Interviewer: The target is the DNA/RNA-binding protein Alba-like domain-containing protein from Paramecium.

Target sequence: MDQKKKNPIDPKDKVFQLRGSAKPRTSYFVSKIFLKKFDEVEIHALGDAISGAVRCAETLQRQGLATIQKIETLTQQLENRQKVKIIVSLKVTPDGKRRINEEIKQ

Starting minibinder sequence: SLSPAEEERLIQEILGIVRRALRENTDPLPEIKRIVRRLSKRAAYRALRKMVRVVIEADNAVPYMNMLLAIAEFIEDQ

Structure prediction before any mutation:
Amino acid sequence: MDQKKKNPIDPKDKVFQLRGSAKPRTSYFVSKIFLKKFDEVEIHALGDAISGAVRCAETLQRQGLATIQKIETLTQQLENRQKVKIIVSLKVTPDGKRRINEEIKQ
Amino acid sequence: SLSPAEEERLIQEILGIVRRALRENTDPLPEIKRIVRRLSKRAAYRALRKMVRVVIEADNAVPYMNMLLAIAEFIEDQ
Repeated sequence: MDQKKKNPIDPKDKVFQLRGSAKPRTSYFVSKIFLKKFDEVEIHALGDAISGAVRCAETLQRQGLATIQKIETLTQQLENRQKVKIIVSLKVTPDGKRRINEEIKQ
Repeated sequence: SLSPAEEERLIQEILGIVRRALRENTDPLPEIKRIVRRLSKRAAYRALRKMVRVVIEADNAVPYMNMLLAIAEFIEDQ
């Protein structure tokens, strides 16, 4: 029974690398895709993208689609420099899963 | 300005392109952008939602989630 059954999730598969150029509506939409697929999303953002990640996570939680599980900060070494990174972990709510499924079902 | 029937045909063409790309593990973004340029914004978002349905069910979906982001940004910028 190997067709389309869910295998154990590789932790990297739920990672949404949020870029500074991403618009709020788009970031919110993509996060919902991850929540649909994996029941969770891990939003990663560097430097200028951090405010967008916070906004996206806050919007998802305020709308009742997901709950913030953890917020981590760290410094990442890049090309002889360091940048601040945020990681925001969210889990879909039961109501959020139903609402996202209805939205995407079209 | 395209008729609704013409837009629906283009949306089905986009879905075919996405399915082929998933089977062949290729990048269909340039082809999709060329067609999306011809759609009204409303039809482009409808196409995007239908593409989400196709991609999210695929085993190799993860790289195509970034493609969906790019398409969403492309639609917003038009």

Every structure and binding outcome discussed here is predicted by computation rather than measured. The first trial makes the replacement R53Q in the binder's helix 3. What happens?

Designer: R53Q is predicted to destabilize the complex. The arginine lies against target I104 and K105 and hydrogen bonds to the K105 backbone. With glutamine, the binder has no reliable placement, perhaps because the shorter, neutral side chain cannot make the same contacts. The starting design remains the incumbent, the best so far and the basis for the next trial.

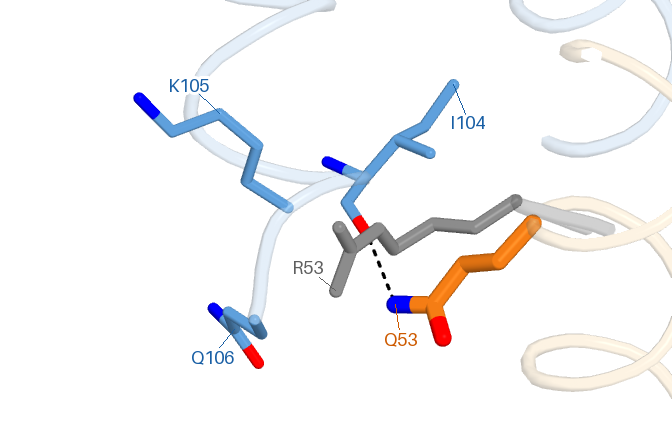
R53Q is shown with target I104, K105 and Q106, with the old side chain gray, the new one orange and target residues blue. Throughout, dashed lines are the polar contacts of just the one model drawn; the text follows the consensus of the predictions, so the two can differ.

Interviewer: What about N66Y, in helix 4?

Designer: It is predicted to stabilize the complex greatly. The asparagine has no lasting contact, whereas tyrosine hydrogen bonds to the backbone of target strand residues V15 and Q17 and rests against F16 and F34. An aromatic ring with a polar tip seems well suited to this mix of nonpolar surface and accessible backbone. Binder V62 also gains contact with target F38, and binder E73 a hydrogen bond to target T26. N66Y is carried forward.

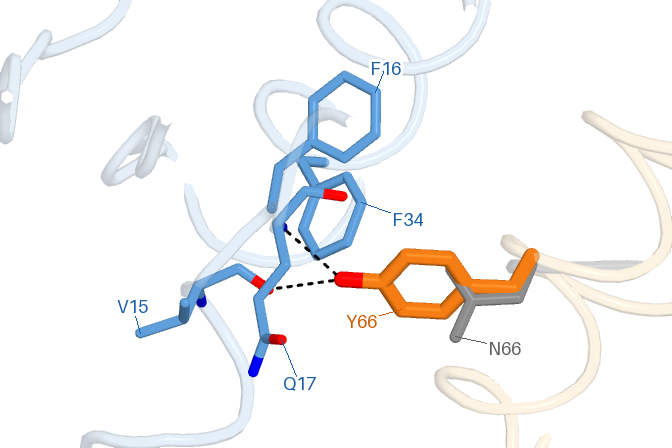
N66Y is shown with target V15, F16, Q17 and F34.

Interviewer: How does L68A fare in the same helix?

Designer: The prediction is a strongly destabilized complex, so leucine stays. L68 only grazes target F29 and I33, but alanine keeps no steady contact, and binder A72 loses its contact with F29 too. Such light contacts hardly explain so large an effect; leucine may also support the binder's own fold.

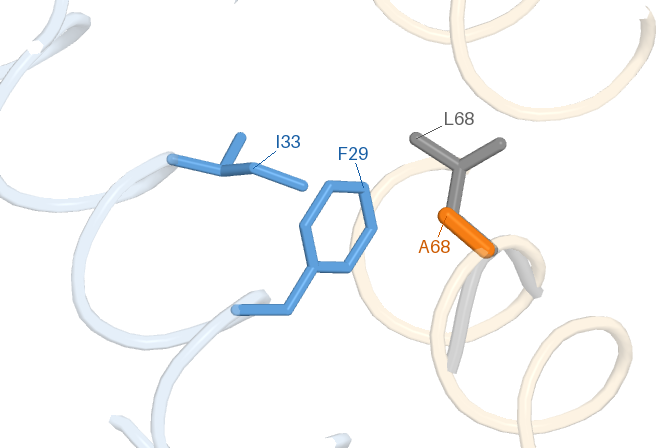
L68A is shown with target F29 and I33.

Interviewer: And L48R, in helix 3?

Designer: That is predicted to destabilize the complex severely and is dropped. Leucine sits against the ring of target F29, while the arginine variant cannot be placed with confidence. A charged group is probably a poor substitute at this nonpolar contact.

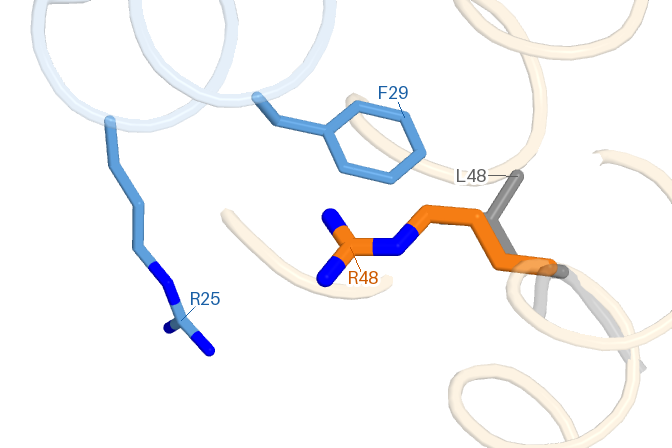
L48R is overlaid on the incumbent's pose beside target R25 and F29.

Interviewer: What does Y66D do?

Designer: A large destabilization is predicted, and Y66 is retained. No dependable binding arrangement emerges. Aspartate has no ring to offer target F16 and F34, and it is probably too short to reproduce tyrosine's hydrogen bonds to the strand.

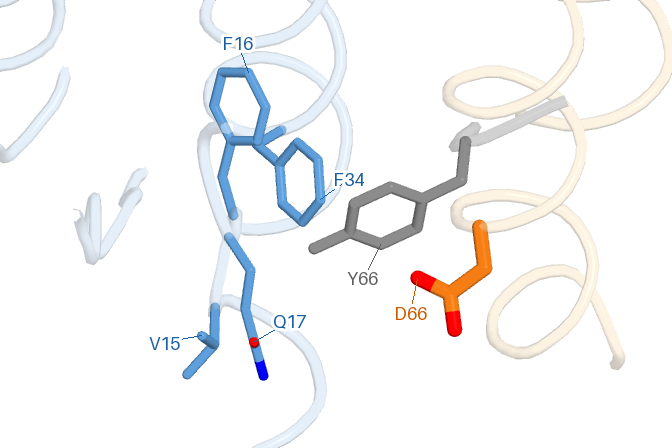
Y66D is shown with target V15, F16, Q17 and F34.

Interviewer: And the same replacement in helix 3, Y45D?

Designer: It too is predicted to destabilize the complex greatly, so the incumbent stands. Y45 only brushes target R25, yet with aspartate the binder's placement becomes uncertain, despite a charge that could attract arginine. The contacts do not explain this result.

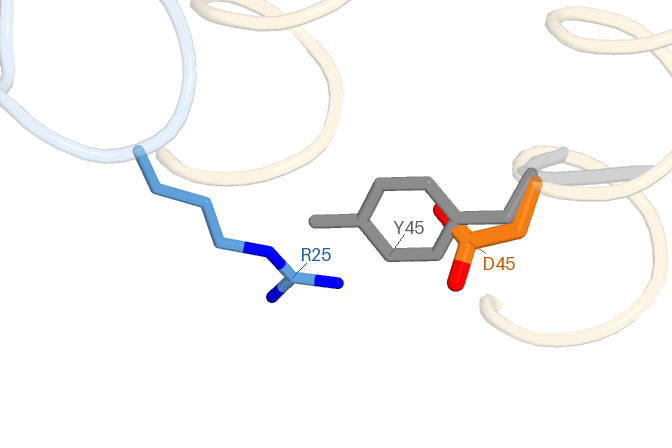
Y45D is overlaid on the incumbent's pose beside target R25.

Interviewer: Further along helix 3, what comes of I56R?

Designer: The complex is predicted to be much less stable, and isoleucine stays. I56 nestles against target I33, K36 and K37, and its backbone hydrogen bonds to K37. The variant has no convincing pose. Isoleucine can lie along the hydrocarbon stems of lysines, whereas arginine plausibly repels their positive tips.

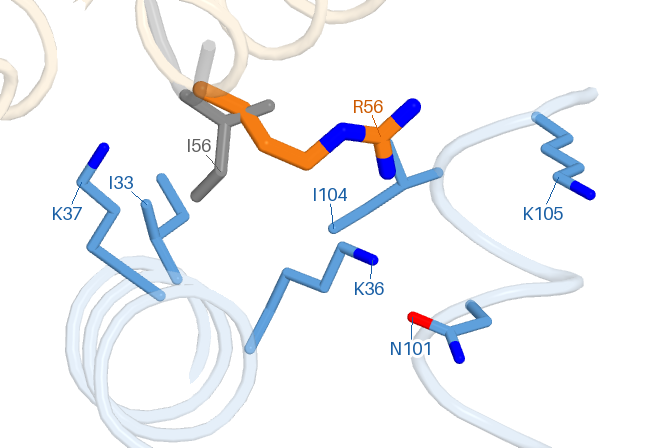
I56R is overlaid on the incumbent's pose among target residues including I33, K36 and K37.

Interviewer: How does Y66I compare with the incumbent?

Designer: It is predicted to destabilize the complex and is set aside. Isoleucine keeps only a faint contact with target F34, losing F16 and the strand hydrogen bonds. Binder A72 and E73 both lose interactions with target T26, although E73 gains a salt bridge to target R19. Taken with asparagine and aspartate, this suggests that neither polarity nor hydrophobicity alone matches tyrosine's combination of reach, ring and hydroxyl.

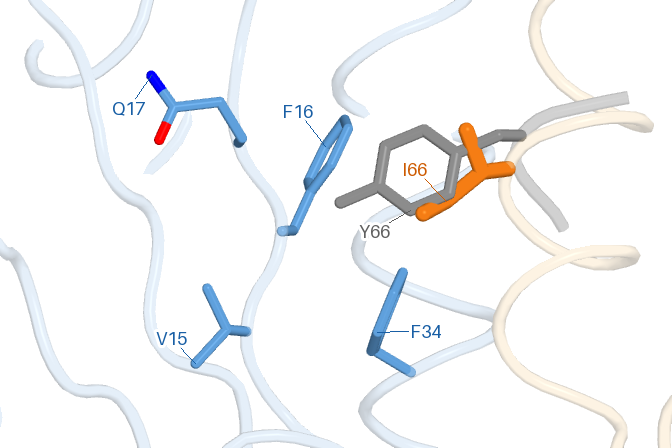
Y66I is shown with target V15, F16, Q17 and F34.

Interviewer: What about its neighbor, with M65L?

Designer: M65L is predicted to destabilize the complex, so methionine remains. It reaches I33, F34, K37 and F38 on the target helix, while leucine meets only F34. Both are hydrophobic, so shape is the likely difference: a flexible, unbranched chain can follow a surface that a branched one cannot.

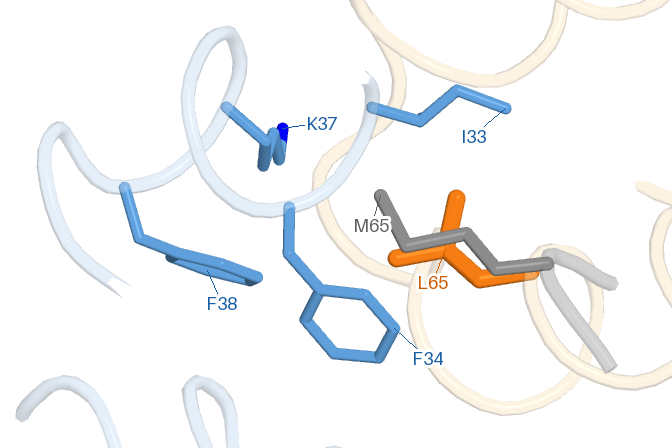
M65L is shown with target I33, F34, K37 and F38.

Interviewer: What happens with A72F, also in helix 4?

Designer: Strong stabilization of the complex is predicted, and A72F joins the incumbent. Alanine already touches target T26 and F29. Phenylalanine keeps both and extends to R25, so the ring probably fills available space and buries more of the target helix.

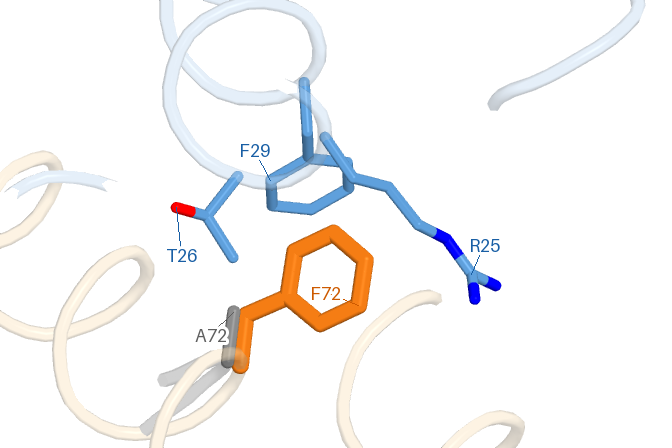
A72F is shown with target R25, T26 and F29.

Interviewer: And L69G, one helical turn away?

Designer: This replacement is predicted to stabilize the complex and is carried forward. Leucine presses against target T26 and V30, while glycine only skims those residues and F29. Elsewhere, binder R49 gains contact with target Q106, and binder L68 settles against target I33. Binder V52 loses target F29, and binder E73 loses its packing against target T26 and a hydrogen bond to the target K23 backbone.

Glycine usually costs a helix stability, and these mixed changes give no clear explanation. Removing bulk near the newly added F72 may let the helix seat differently, but L69G is not tried without that ring.

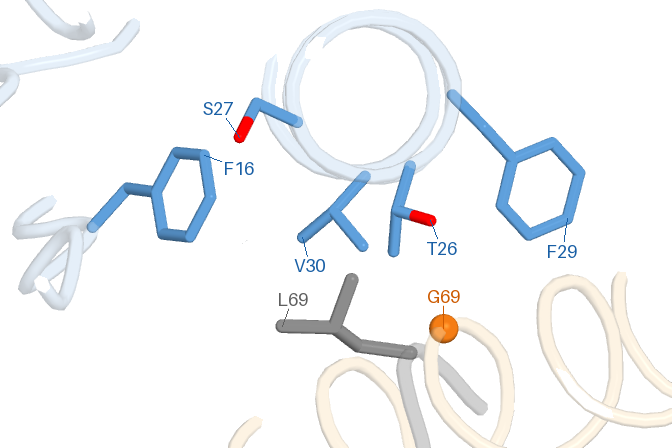
L69G is shown with target F16, T26, S27, F29 and V30.

Interviewer: What does E76G do in that helix?

Designer: It is predicted to destabilize the complex sharply, so glutamate stays. E76 forms a salt bridge with target R25, and the glycine variant lacks a trustworthy pose. Losing the charge pair is a likely cause, though a looser helix could contribute.

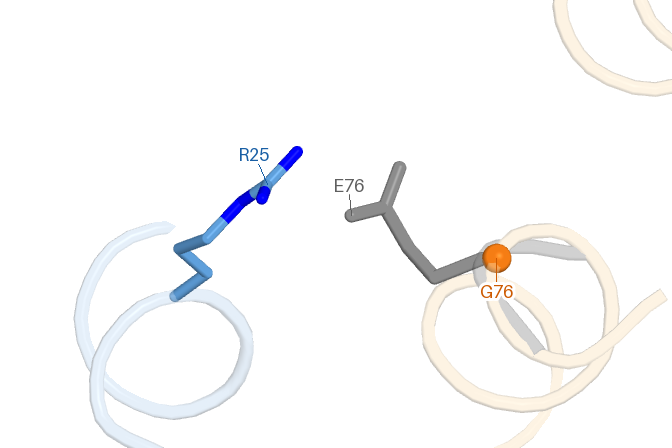
E76G is overlaid on the incumbent's pose beside target R25.

Interviewer: Back in helix 3, how does R53K fare?

Designer: Predicted stability is essentially unchanged, and the incumbent keeps arginine. R53 now lies against target I104 and hydrogen bonds to its backbone; lysine keeps the packing without the bond. Given the earlier glutamine result, length or positive charge may matter more than that hydrogen bond, although the two trials start from different designs.

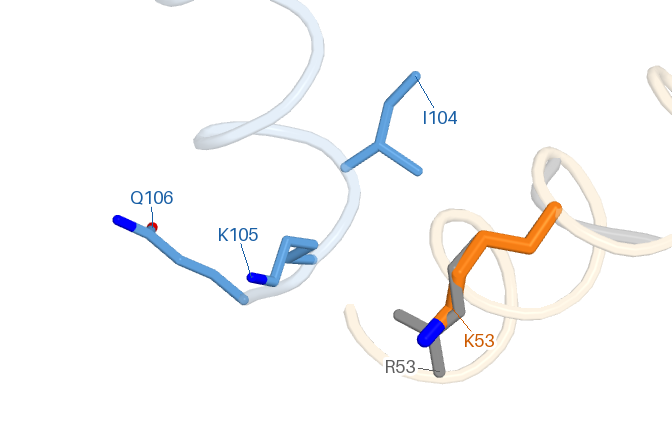
R53K is shown with target I104, K105 and Q106.

Interviewer: And R49Y, a turn earlier?

Designer: It is predicted neither to stabilize nor to destabilize the complex appreciably, so R49 stays. Arginine touches target Q106 and hydrogen bonds to its backbone. Tyrosine instead meets target F29, E103 and I104, with a hydrogen bond to E103. One set of interactions apparently trades for another of similar worth.

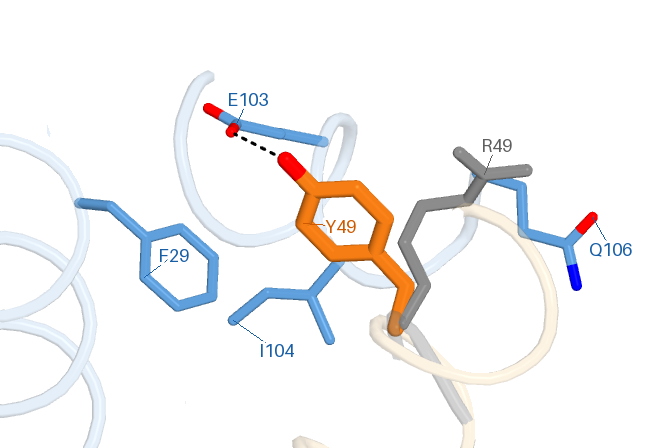
R49Y is shown with target F29, E103, I104 and Q106.

Interviewer: What about E73L, in helix 4?

Designer: The complex is predicted to be about as stable as before, and the replacement is not kept. Glutamate rests against target K23 and hydrogen bonds to T26, while leucine touches both only lightly. The salt bridge from binder D77 to target K23 also disappears. These polar interactions may add little overall, perhaps because water competes for them.

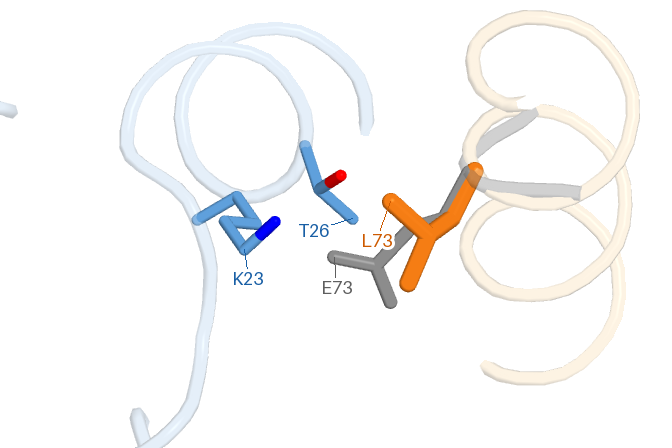
E73L is shown with target K23 and T26.

Interviewer: What comes of E57M, at the end of helix 3?

Designer: No real change in stability is predicted, and the incumbent stands. Glutamate and methionine each make only glancing contact with target K37, suggesting a peripheral position. Binder V62 loses its contact with target F34 at no evident cost.

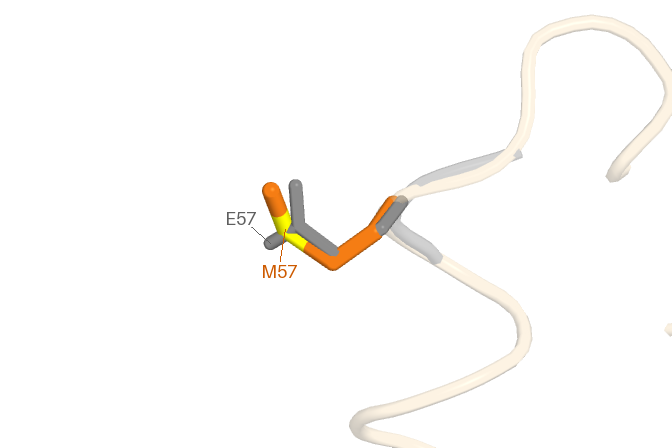
E57M is shown with no target residue near enough to draw.

Interviewer: And D59S, in the loop between helices 3 and 4?

Designer: It is predicted to be roughly neutral, so D59 remains. Aspartate just brushes target N7, and serine has no persistent contact. There seems to be little to lose here.

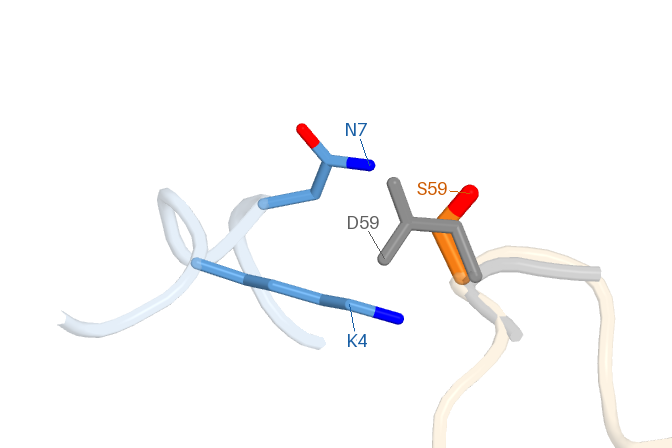
D59S is shown with target K4 and N7.

Interviewer: How about E57D?

Designer: Predicted stability again holds level, and E57 is retained. The shorter aspartate gives up the slight contact with target K37, and binder V62 again loses target F34. Together with methionine, this suggests that neither charge nor length matters much at this position.

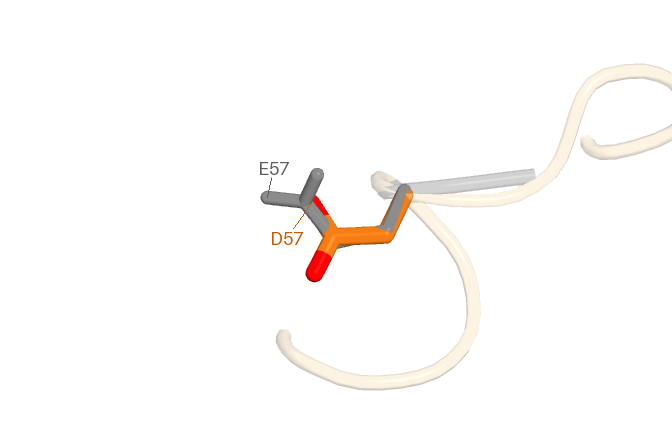
E57D is shown with no target residue near enough to draw.

Interviewer: What does A61E do, early in helix 4?

Designer: A61E is predicted to destabilize the complex greatly, so alanine stays. A61 scarcely meets target K37, whereas glutamate lies against it and forms a salt bridge. Those added contacts do not account for the outcome. One possibility is that glutamate pays to shed water while crowding a lysine already engaged by binder I56, A58 and M65.

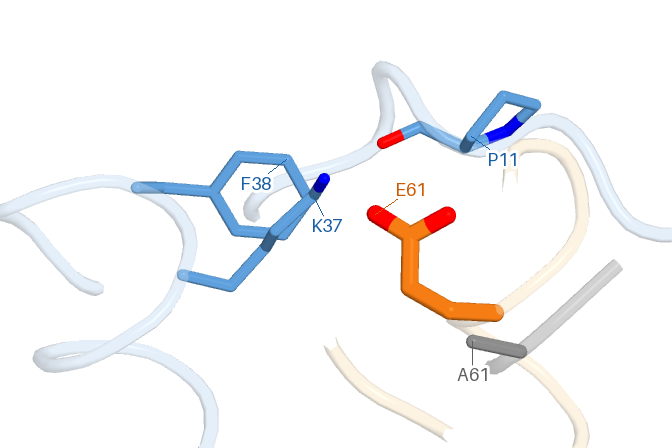
A61E is shown with target P11, K37 and F38.

Interviewer: Which design comes out best overall?

Designer: The incumbent carrying N66Y, L69G and A72F, which is predicted to form a far more stable complex than the starting design, with a confidently modelled interface.

Its sequence is: SLSPAEEERLIQEILGIVRRALRENTDPLPEIKRIVRRLSKRAAYRALRKMVRVVIEADNAVPYMYMLGAIFEFIEDQ

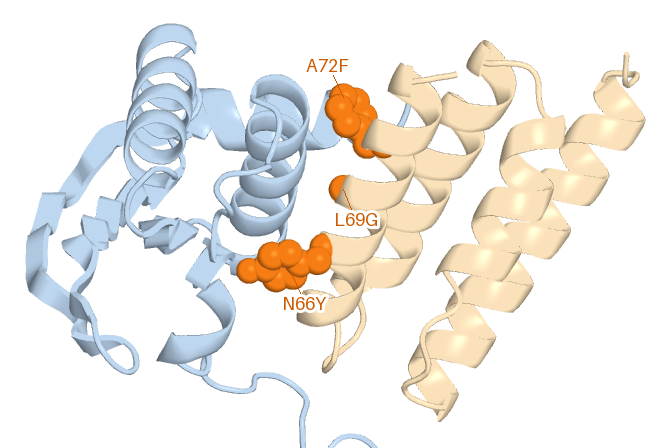
The whole complex is shown with the target pale blue, the binder pale orange and the replacements N66Y, L69G and A72F as orange spheres.

Interviewer: What does this target want from a binder?

Designer: The predictions favor nonpolar coverage of the target helix from R25 to F38, supplied by binder helices 3 and 4. Two aromatic residues bring the largest predicted gains. Binder Y66 joins packing against target F16 and F34 to hydrogen bonds with the strand backbone, and binder F72 covers target R25, T26 and F29. Around them, the favored binder residues are leucine at 48 and 68, isoleucine at 56 and flexible methionine at 65. With F72 present, glycine is preferred to leucine at 69.

At the edges, the predictions favor glutamate at binder position 76 to pair with target R25, a long, positive side chain at binder 53 beside target I104, and tyrosine over aspartate at binder 45. Binder positions 49, 57, 59 and 73 tolerate the replacements tried.

They argue against putting arginine at binder 48 or 56, shrinking L68, or giving up the tyrosine at 66 or the glutamate at 76. They also favor keeping alanine at 61, where glutamate is predicted to destabilize the complex even as it adds a salt bridge.